# Designing a minibinder against Cmr5

The target was Cmr5 from Methylacidimicrobium, a protein associated with the type III-B CRISPR RAMP module. The sequence shown may represent just one domain.

Target sequence: MQNLEQERACHALKQSKEKNFSRQDVSKLPALILGNGLLATAAFALDGRSRSRMAAAMDAIADHLANRKLTKKRSAEEMLDELSTKNSLNLRLATEEALAYLVYLKRFARNDQEK

The site combined helices and loops. The target's helices supplied nonpolar L39, A40, A43, F44, L46 and L80, along with acidic E77 and D81. Its loops supplied D47, G48 and the stretch from S84 to S88, including K86.

Starting binder, 92 residues: SEEEEVEKLFEKRLKSKIEELKENDDDVDEEFVKKILKVFKKLYKKHRKEIKKLQKSEGIKFIIFVRFNGKVRLIVFLKNGNATAYKAEIKQ

Predicted starting complex, target first:
Amino acid sequence: MQNLEQERACHALKQSKEKNFSRQDVSKLPALILGNGLLATAAFALDGRSRSRMAAAMDAIADHLANRKLTKKRSAEEMLDELSTKNSLNLRLATEEALAYLVYLKRFARNDQEK
Amino acid sequence: SEEEEVEKLFEKRLKSKIEELKENDDDVDEEFVKKILKVFKKLYKKHRKEIKKLQKSEGIKFIIFVRFNGKVRLIVFLKNGNATAYKAEIKQ
């Protein structure tokens, strides 16, 4: 059984290989989350189709949060809907975990030239 | 009044969304933009009373409109850090 740091790192590495996002997409997310919150950032990434790579990074975050039992659903869309209740008990914890996870996702994400 | 504040916030965000949709790289035509705006207006009208209660009881920080996966969402962000979302399908 892995410790939490190992879990974050292993999951982030796998997602960086499987999903279509780059370091540039991931690097914007911590500031957006700190400034606007997890849900507003997820909504921004999902709105329309113009930010599909950032949406893929949000999907990686959502999958990790589900592994941590902070959400029941695994996609960014489902995470947005699940946590958009006026009485969400897990939103603060989910936000803190997303920020901690992003340290590893940013580290393992490839830059655009490597793609 | 607080009711007038909510209406101003909605109108401001609706205007902003219209500008965004006109500049969208998805190549969305004008008829589709009109359909989306009608759905946002209907969604707000359907939930107007509840949204105004939220302003009075919790305080609204901001509202956003999003569109993805065949659905639209009106998301009301509260000053306490939580949010409430209202959804509608985009009819074909």

This minibinder faced the site mainly with three strands, while two helices added contacts. Each variant was built from the current lead, the best design so far, and compared with it. However plausible, all structures and binding effects here were computed, not measured.

## L54E

The model's output for L54E was severely impaired binding. In the lead, L54 on the binder's second helix rested against target K86, whereas the variant could not be placed reliably. Glutamate might seem a natural partner for lysine, but lysine also has a long hydrocarbon stem, which leucine probably suited better.

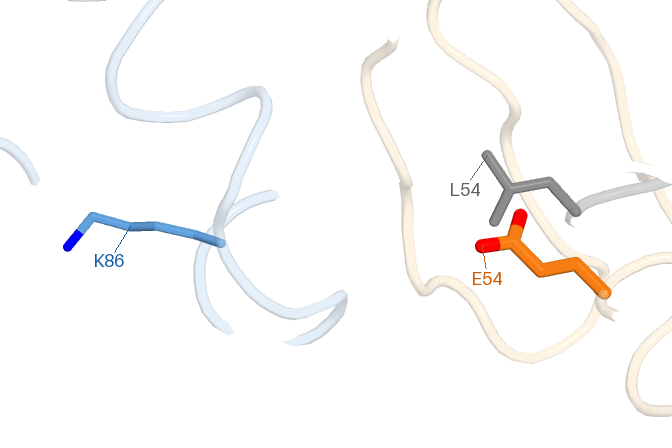
Binder L54E near target K86, with the old side chain gray, the new one orange and target residues blue. Throughout, dashed lines are the polar contacts of just the one model drawn; the text counts only contacts that most of the models share.

## L54G

Here L54G sharply lowered predicted binding, again leaving no dependable pose. Glycine removed the side chain that had met target K86, and it also tends to destabilize helices. Together, the two substitutions suggested that position 54 needed nonpolar bulk, whether for the target or for the binder's own fold.

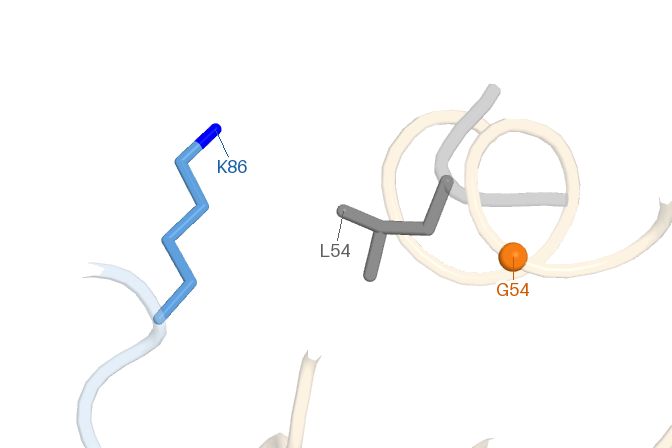
L54G overlaid on the lead's pose, with target K86.

## R67L

The R67L mutant looked like an improvement in the model. On the binder's first strand, both arginine and leucine hydrogen-bonded through their backbone to target D47 and G48. The new contact lay elsewhere, a salt bridge from binder K71 to target E77, so the benefit may have been indirect. R67L entered the lead.

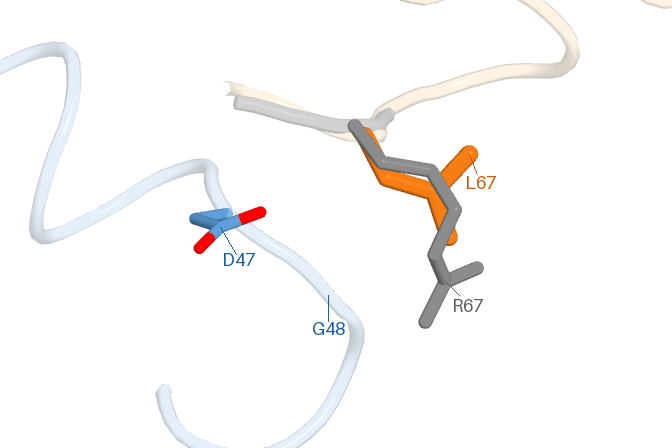
R67L beside target D47 and G48.

## E58W, L67N, R73H and F77K

For this combination, the model reported greatly impaired binding and no trustworthy pose. In the lead, binder E58 grazed target K86, and L67 made its backbone bonds. Binder R73 formed salt bridges with target E77 and D81, while binder F77 covered target L39 and A40. Shortening the arginine and putting a charge on a nonpolar patch were both plausible liabilities, but neither was tested alone.

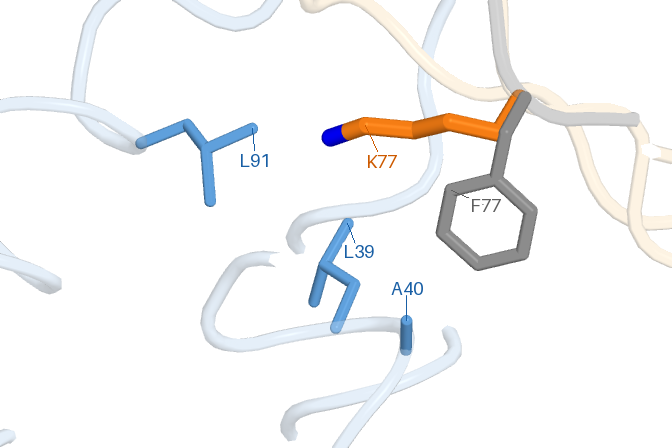
F77K overlaid on the lead's pose, with target L39, A40 and L91.

## K87P

Here K87P brought a steep drop in predicted binding. K87, on the binder's third strand, had formed a salt bridge with target D81, and the variant had no reliable placement. Proline both removes the charge and fits poorly in strands, so either effect could have been responsible.

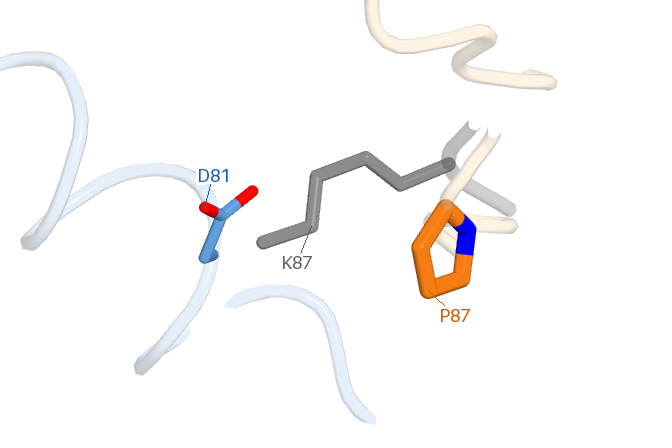
K87P overlaid on the lead's pose, with target D81.

## L67I, I75M, N80Q and A83W

This mutant looked like a long step backward in the calculations, with its position on the target left uncertain. Besides the backbone bonds of L67, the lead had binder I75 against target L80, binder N80 brushing target K86, and binder A83 paired backbone to backbone with target T85 and K86. Tryptophan may have crowded that close pairing, although the other mutations could have contributed.

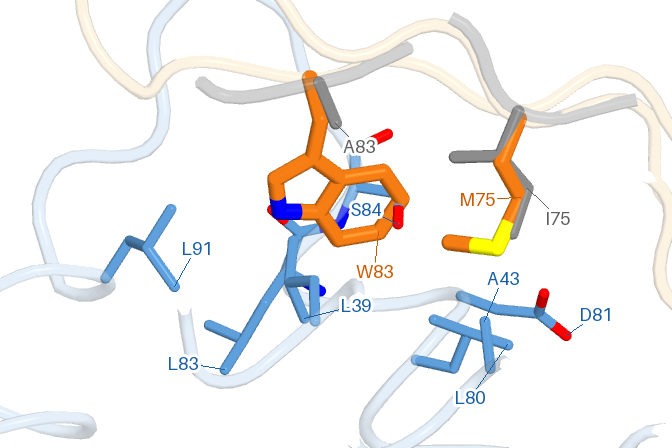
A83W and I75M overlaid on the lead's pose, with target L39, A43, L80, D81, L83, S84 and L91.

## T84V

The model's output for T84V was improved binding. Threonine on the binder's third strand had only skimmed target S84, T85 and K86, whereas valine settled against K86. Replacing a hydroxyl with a methyl group probably suited the lysine's stem while preserving a shape that strands favor. Binder A85 gained a backbone hydrogen bond to target S84, and binder A83 lost its bond to K86. T84V was carried forward.

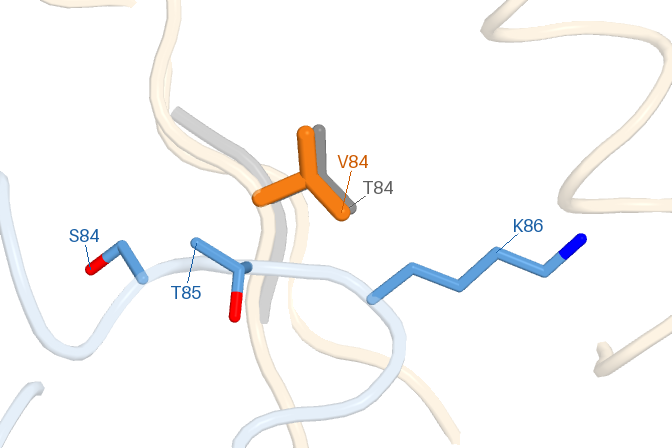
T84V beside target S84, T85 and K86.

## E20K

Here E20K kept predicted binding about steady. E20, on the binder's first helix, lay near the like charge of target D47. Lysine removed that pairing but found no lasting contact of its own, suggesting that the repulsion had cost little. The lead kept E20.

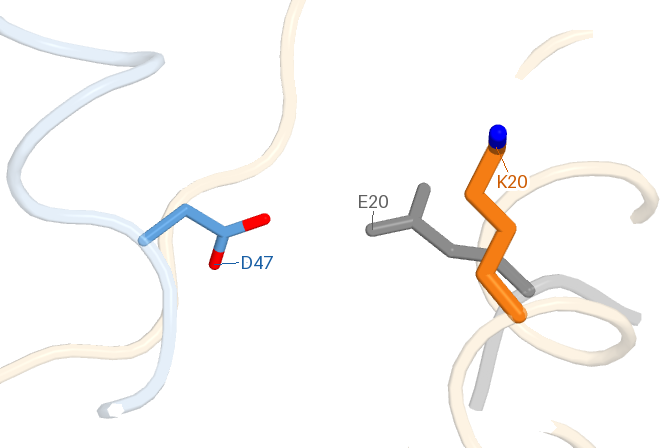
E20K near target D47.

## V66L

The V66L mutant looked about even with the lead in the model. Valine on the first strand lay against target A43 and D47, and leucine extended this reach to L46 and L80. However, the backbone bond between binder A85 and target S84 disappeared, perhaps offsetting the extra packing. V66 stayed.

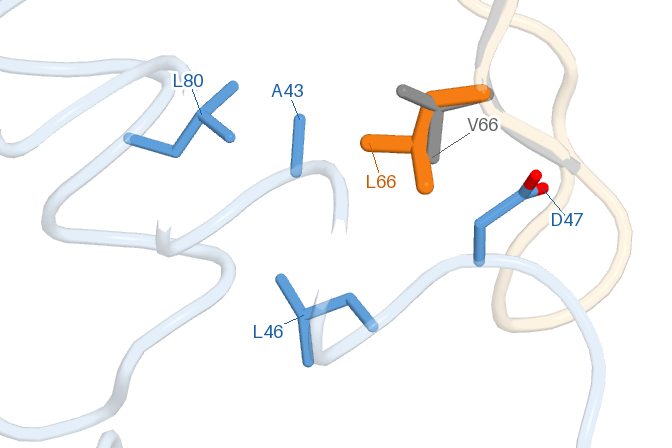
V66L among target A43, L46, D47 and L80.

## L67H

For L67H, the model reported impaired binding. Histidine preserved the backbone bonds to target D47 and G48, added a hydrogen bond to D47 and leaned on G48. Elsewhere, binder K71 and K87 gained packing against target E77 and D81, respectively. But binder N69 lost its hydrogen bond to E77, R73 lost its packing there, and A85 lost its bond to target S84. The local gains apparently came at a cost across the interface.

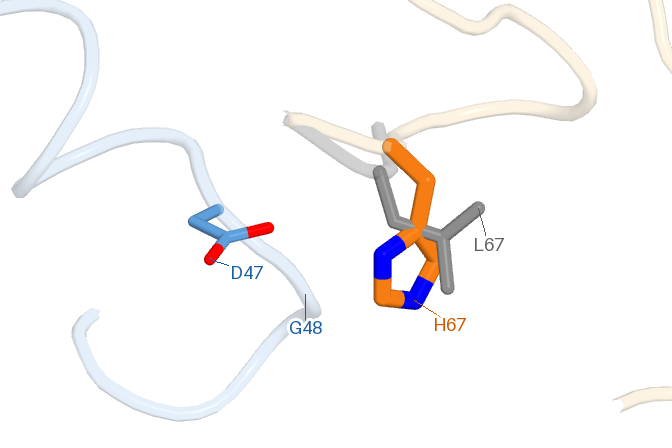
L67H beside target D47 and G48.

## F65R

Here F65R lowered predicted binding dramatically. Both side chains at this first-strand position made only glancing contact with target D47. Binder A85 lost its bond to target S84, but that had also happened harmlessly with V66L. The contacts did not explain the drop; phenylalanine may have supported the binder's fold.

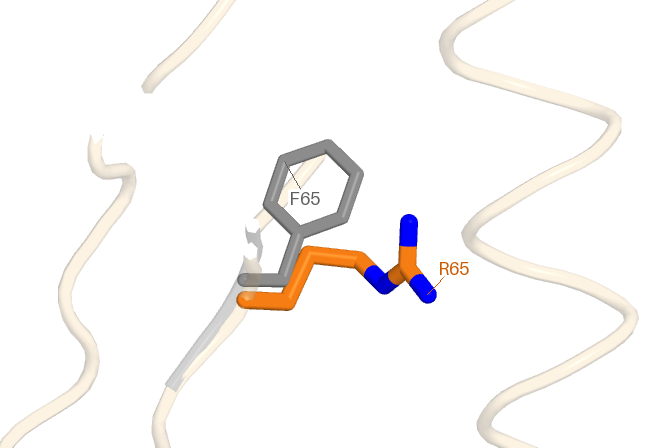
F65R, with no target residue close enough to be drawn.

## E58D

The E58D mutant looked like a wash in the calculations. Glutamate on the binder's second helix by now rested against target K86, and the shorter aspartate formed a salt bridge with it instead. The two interactions seemed to be of similar value, and E58 remained.

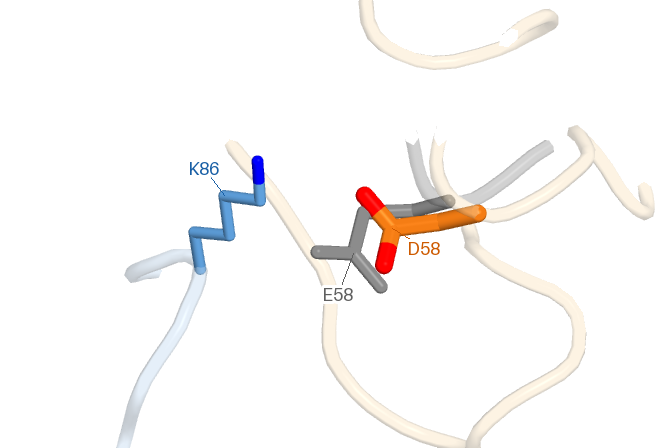
E58D beside target K86.

## R13E, E20K, Y44F and L67Y

The model's output for this set was impaired binding. Binder positions 13, 20 and 44 held no persistent target contact afterward. Tyrosine 67 kept the backbone bonds and pressed against target G48. Binder E58 gained a salt bridge to target K86, while the K71 bridge to target E77 and the A85 bond to target S84 were lost. The result echoed L67H, but could not be assigned to the tyrosine alone.

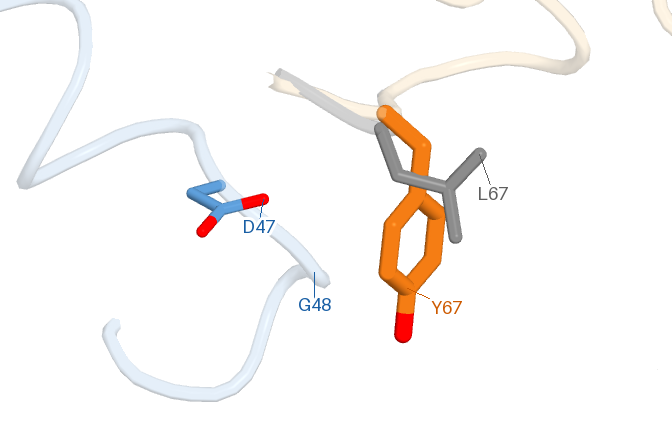
L67Y beside target D47 and G48.

## I64M, F68R, N69K and A85L

Here the four mutations together raised predicted binding. On the first strand, methionine 64 extended isoleucine's contact with target A40 to A43 and F44. Binder F68 had lain against target L46, R49 and E77; arginine kept the L46 contact, hydrogen-bonded to that residue's backbone and formed a salt bridge with E77. Meanwhile, N69K traded a hydrogen bond to E77 for a faint contact, and binder K71 lost its bridge there.

On the third strand, A85L exchanged the backbone bond to target S84 for packing against L80 and S84, and binder A83 also settled against S84. Broader nonpolar coverage and a well-placed positive charge offered a plausible explanation, though no mutation was isolated. All four entered the lead.

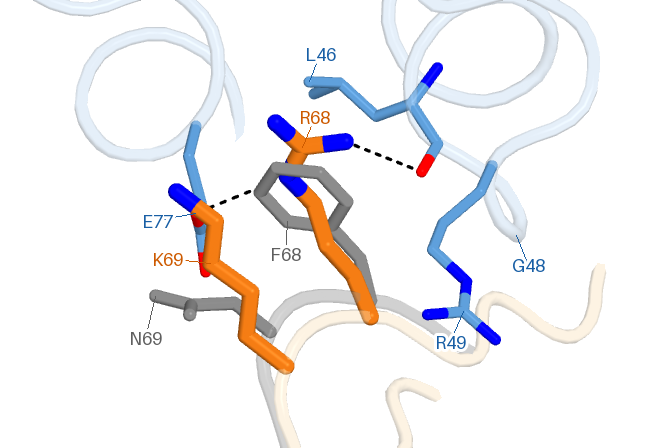
F68R and N69K near target L46, G48, R49 and E77.

## E58Y, L67H, A83D and K87R

This mutant looked like a major step backward in the model. Tyrosine 58 lost touch with target K86, and histidine 67 gave up the backbone bonds, merely brushing target L46 and G48. Aspartate 83 lost alanine's contacts with target S84 and T85 and only grazed S88. Arginine 87 preserved the bridge to target D81, but binder L54 and N82 both let go of K86. The binder thus seemed to loosen at both target loops, with no single cause established.

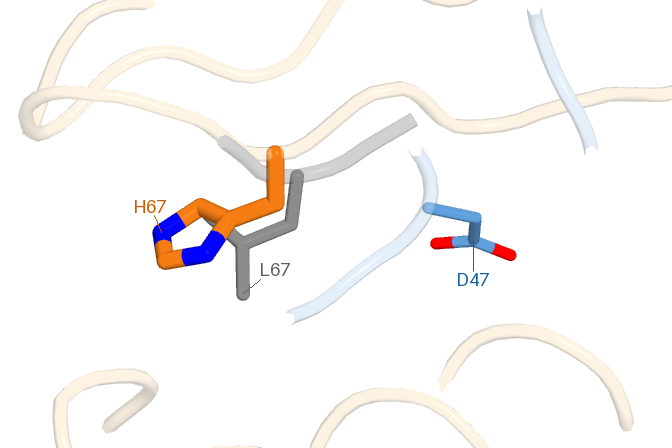
L67H near target D47.

## E58D on the updated lead

The model's output for E58D was essentially unaltered binding. As before, aspartate replaced glutamate's packing against target K86 with a salt bridge, and the lead kept E58.

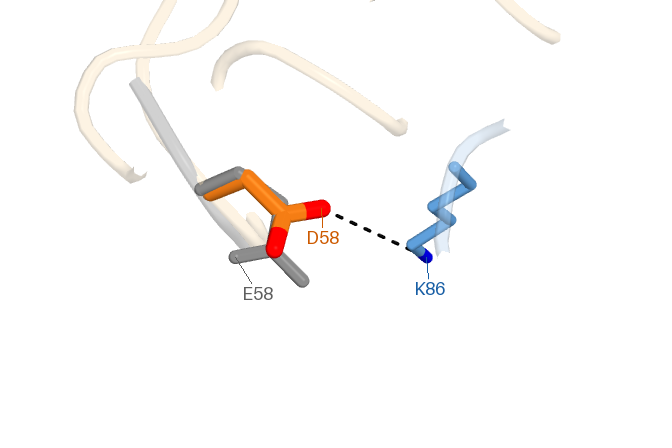
E58D beside target K86.

## S57E

Here S57E left predicted binding about where it was. Serine on the binder's second helix had no lasting target contact, while glutamate reached K86 to form a salt bridge. Exposed charge pairs often yield little because water solvates each partner well, which may have applied here. The mutation was not kept.

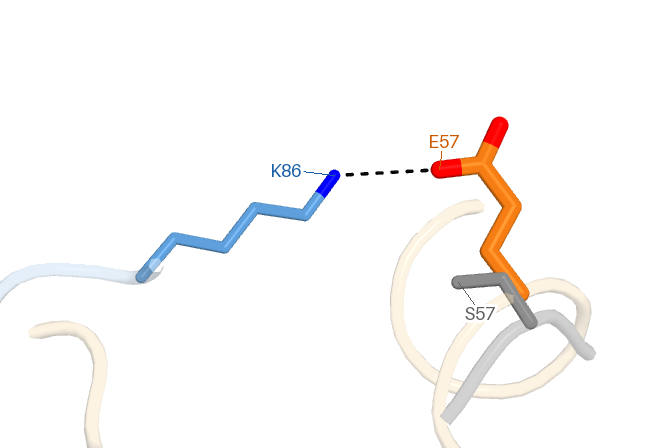
S57E beside target K86.

## What the predictions favored

The best design carried I64M, R67L, F68R, N69K, T84V and A85L. Its predicted binding was far better than the starting design's, and its interface was modelled with confidence.

Final binder: SEEEEVEKLFEKRLKSKIEELKENDDDVDEEFVKKILKVFKKLYKKHRKEIKKLQKSEGIKFIMFVLRKGKVRLIVFLKNGNAVLYKAEIKQ

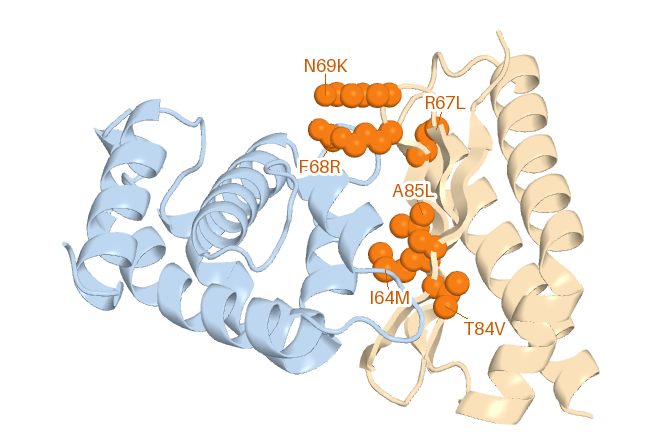
The final complex, with the target pale blue, the binder pale orange and the side chains that differ from the start shown as orange spheres.

The predictions favored nonpolar side chains over the target's helical patch: binder F62, M64, V66 and F77 around target L39, A40, A43 and F44, and binder I75 and L85 against target L80. Positive side chains met the surrounding acids, with binder K17 at target D47, R68 and R73 at E77, and R73 and K87 at D81.

Hydrogen bonds involving backbone held the target's loops, from binder L67 to D47 and G48, and from binder N82 and A83 to K86 and T85. Leucine was the preferred residue among those tried at binder position 67. Target K86 appeared to favor nonpolar neighbors, binder L54 and V84, while new salt bridges from positions 57 and 58 brought no clear gain.

The computed results argued against glutamate or glycine at binder position 54, arginine at 65, histidine at 67 and proline at 87. More tentatively, since these appeared only in combinations, they discouraged tyrosine at 67, histidine at 73, lysine at 77, and tryptophan or aspartate at 83.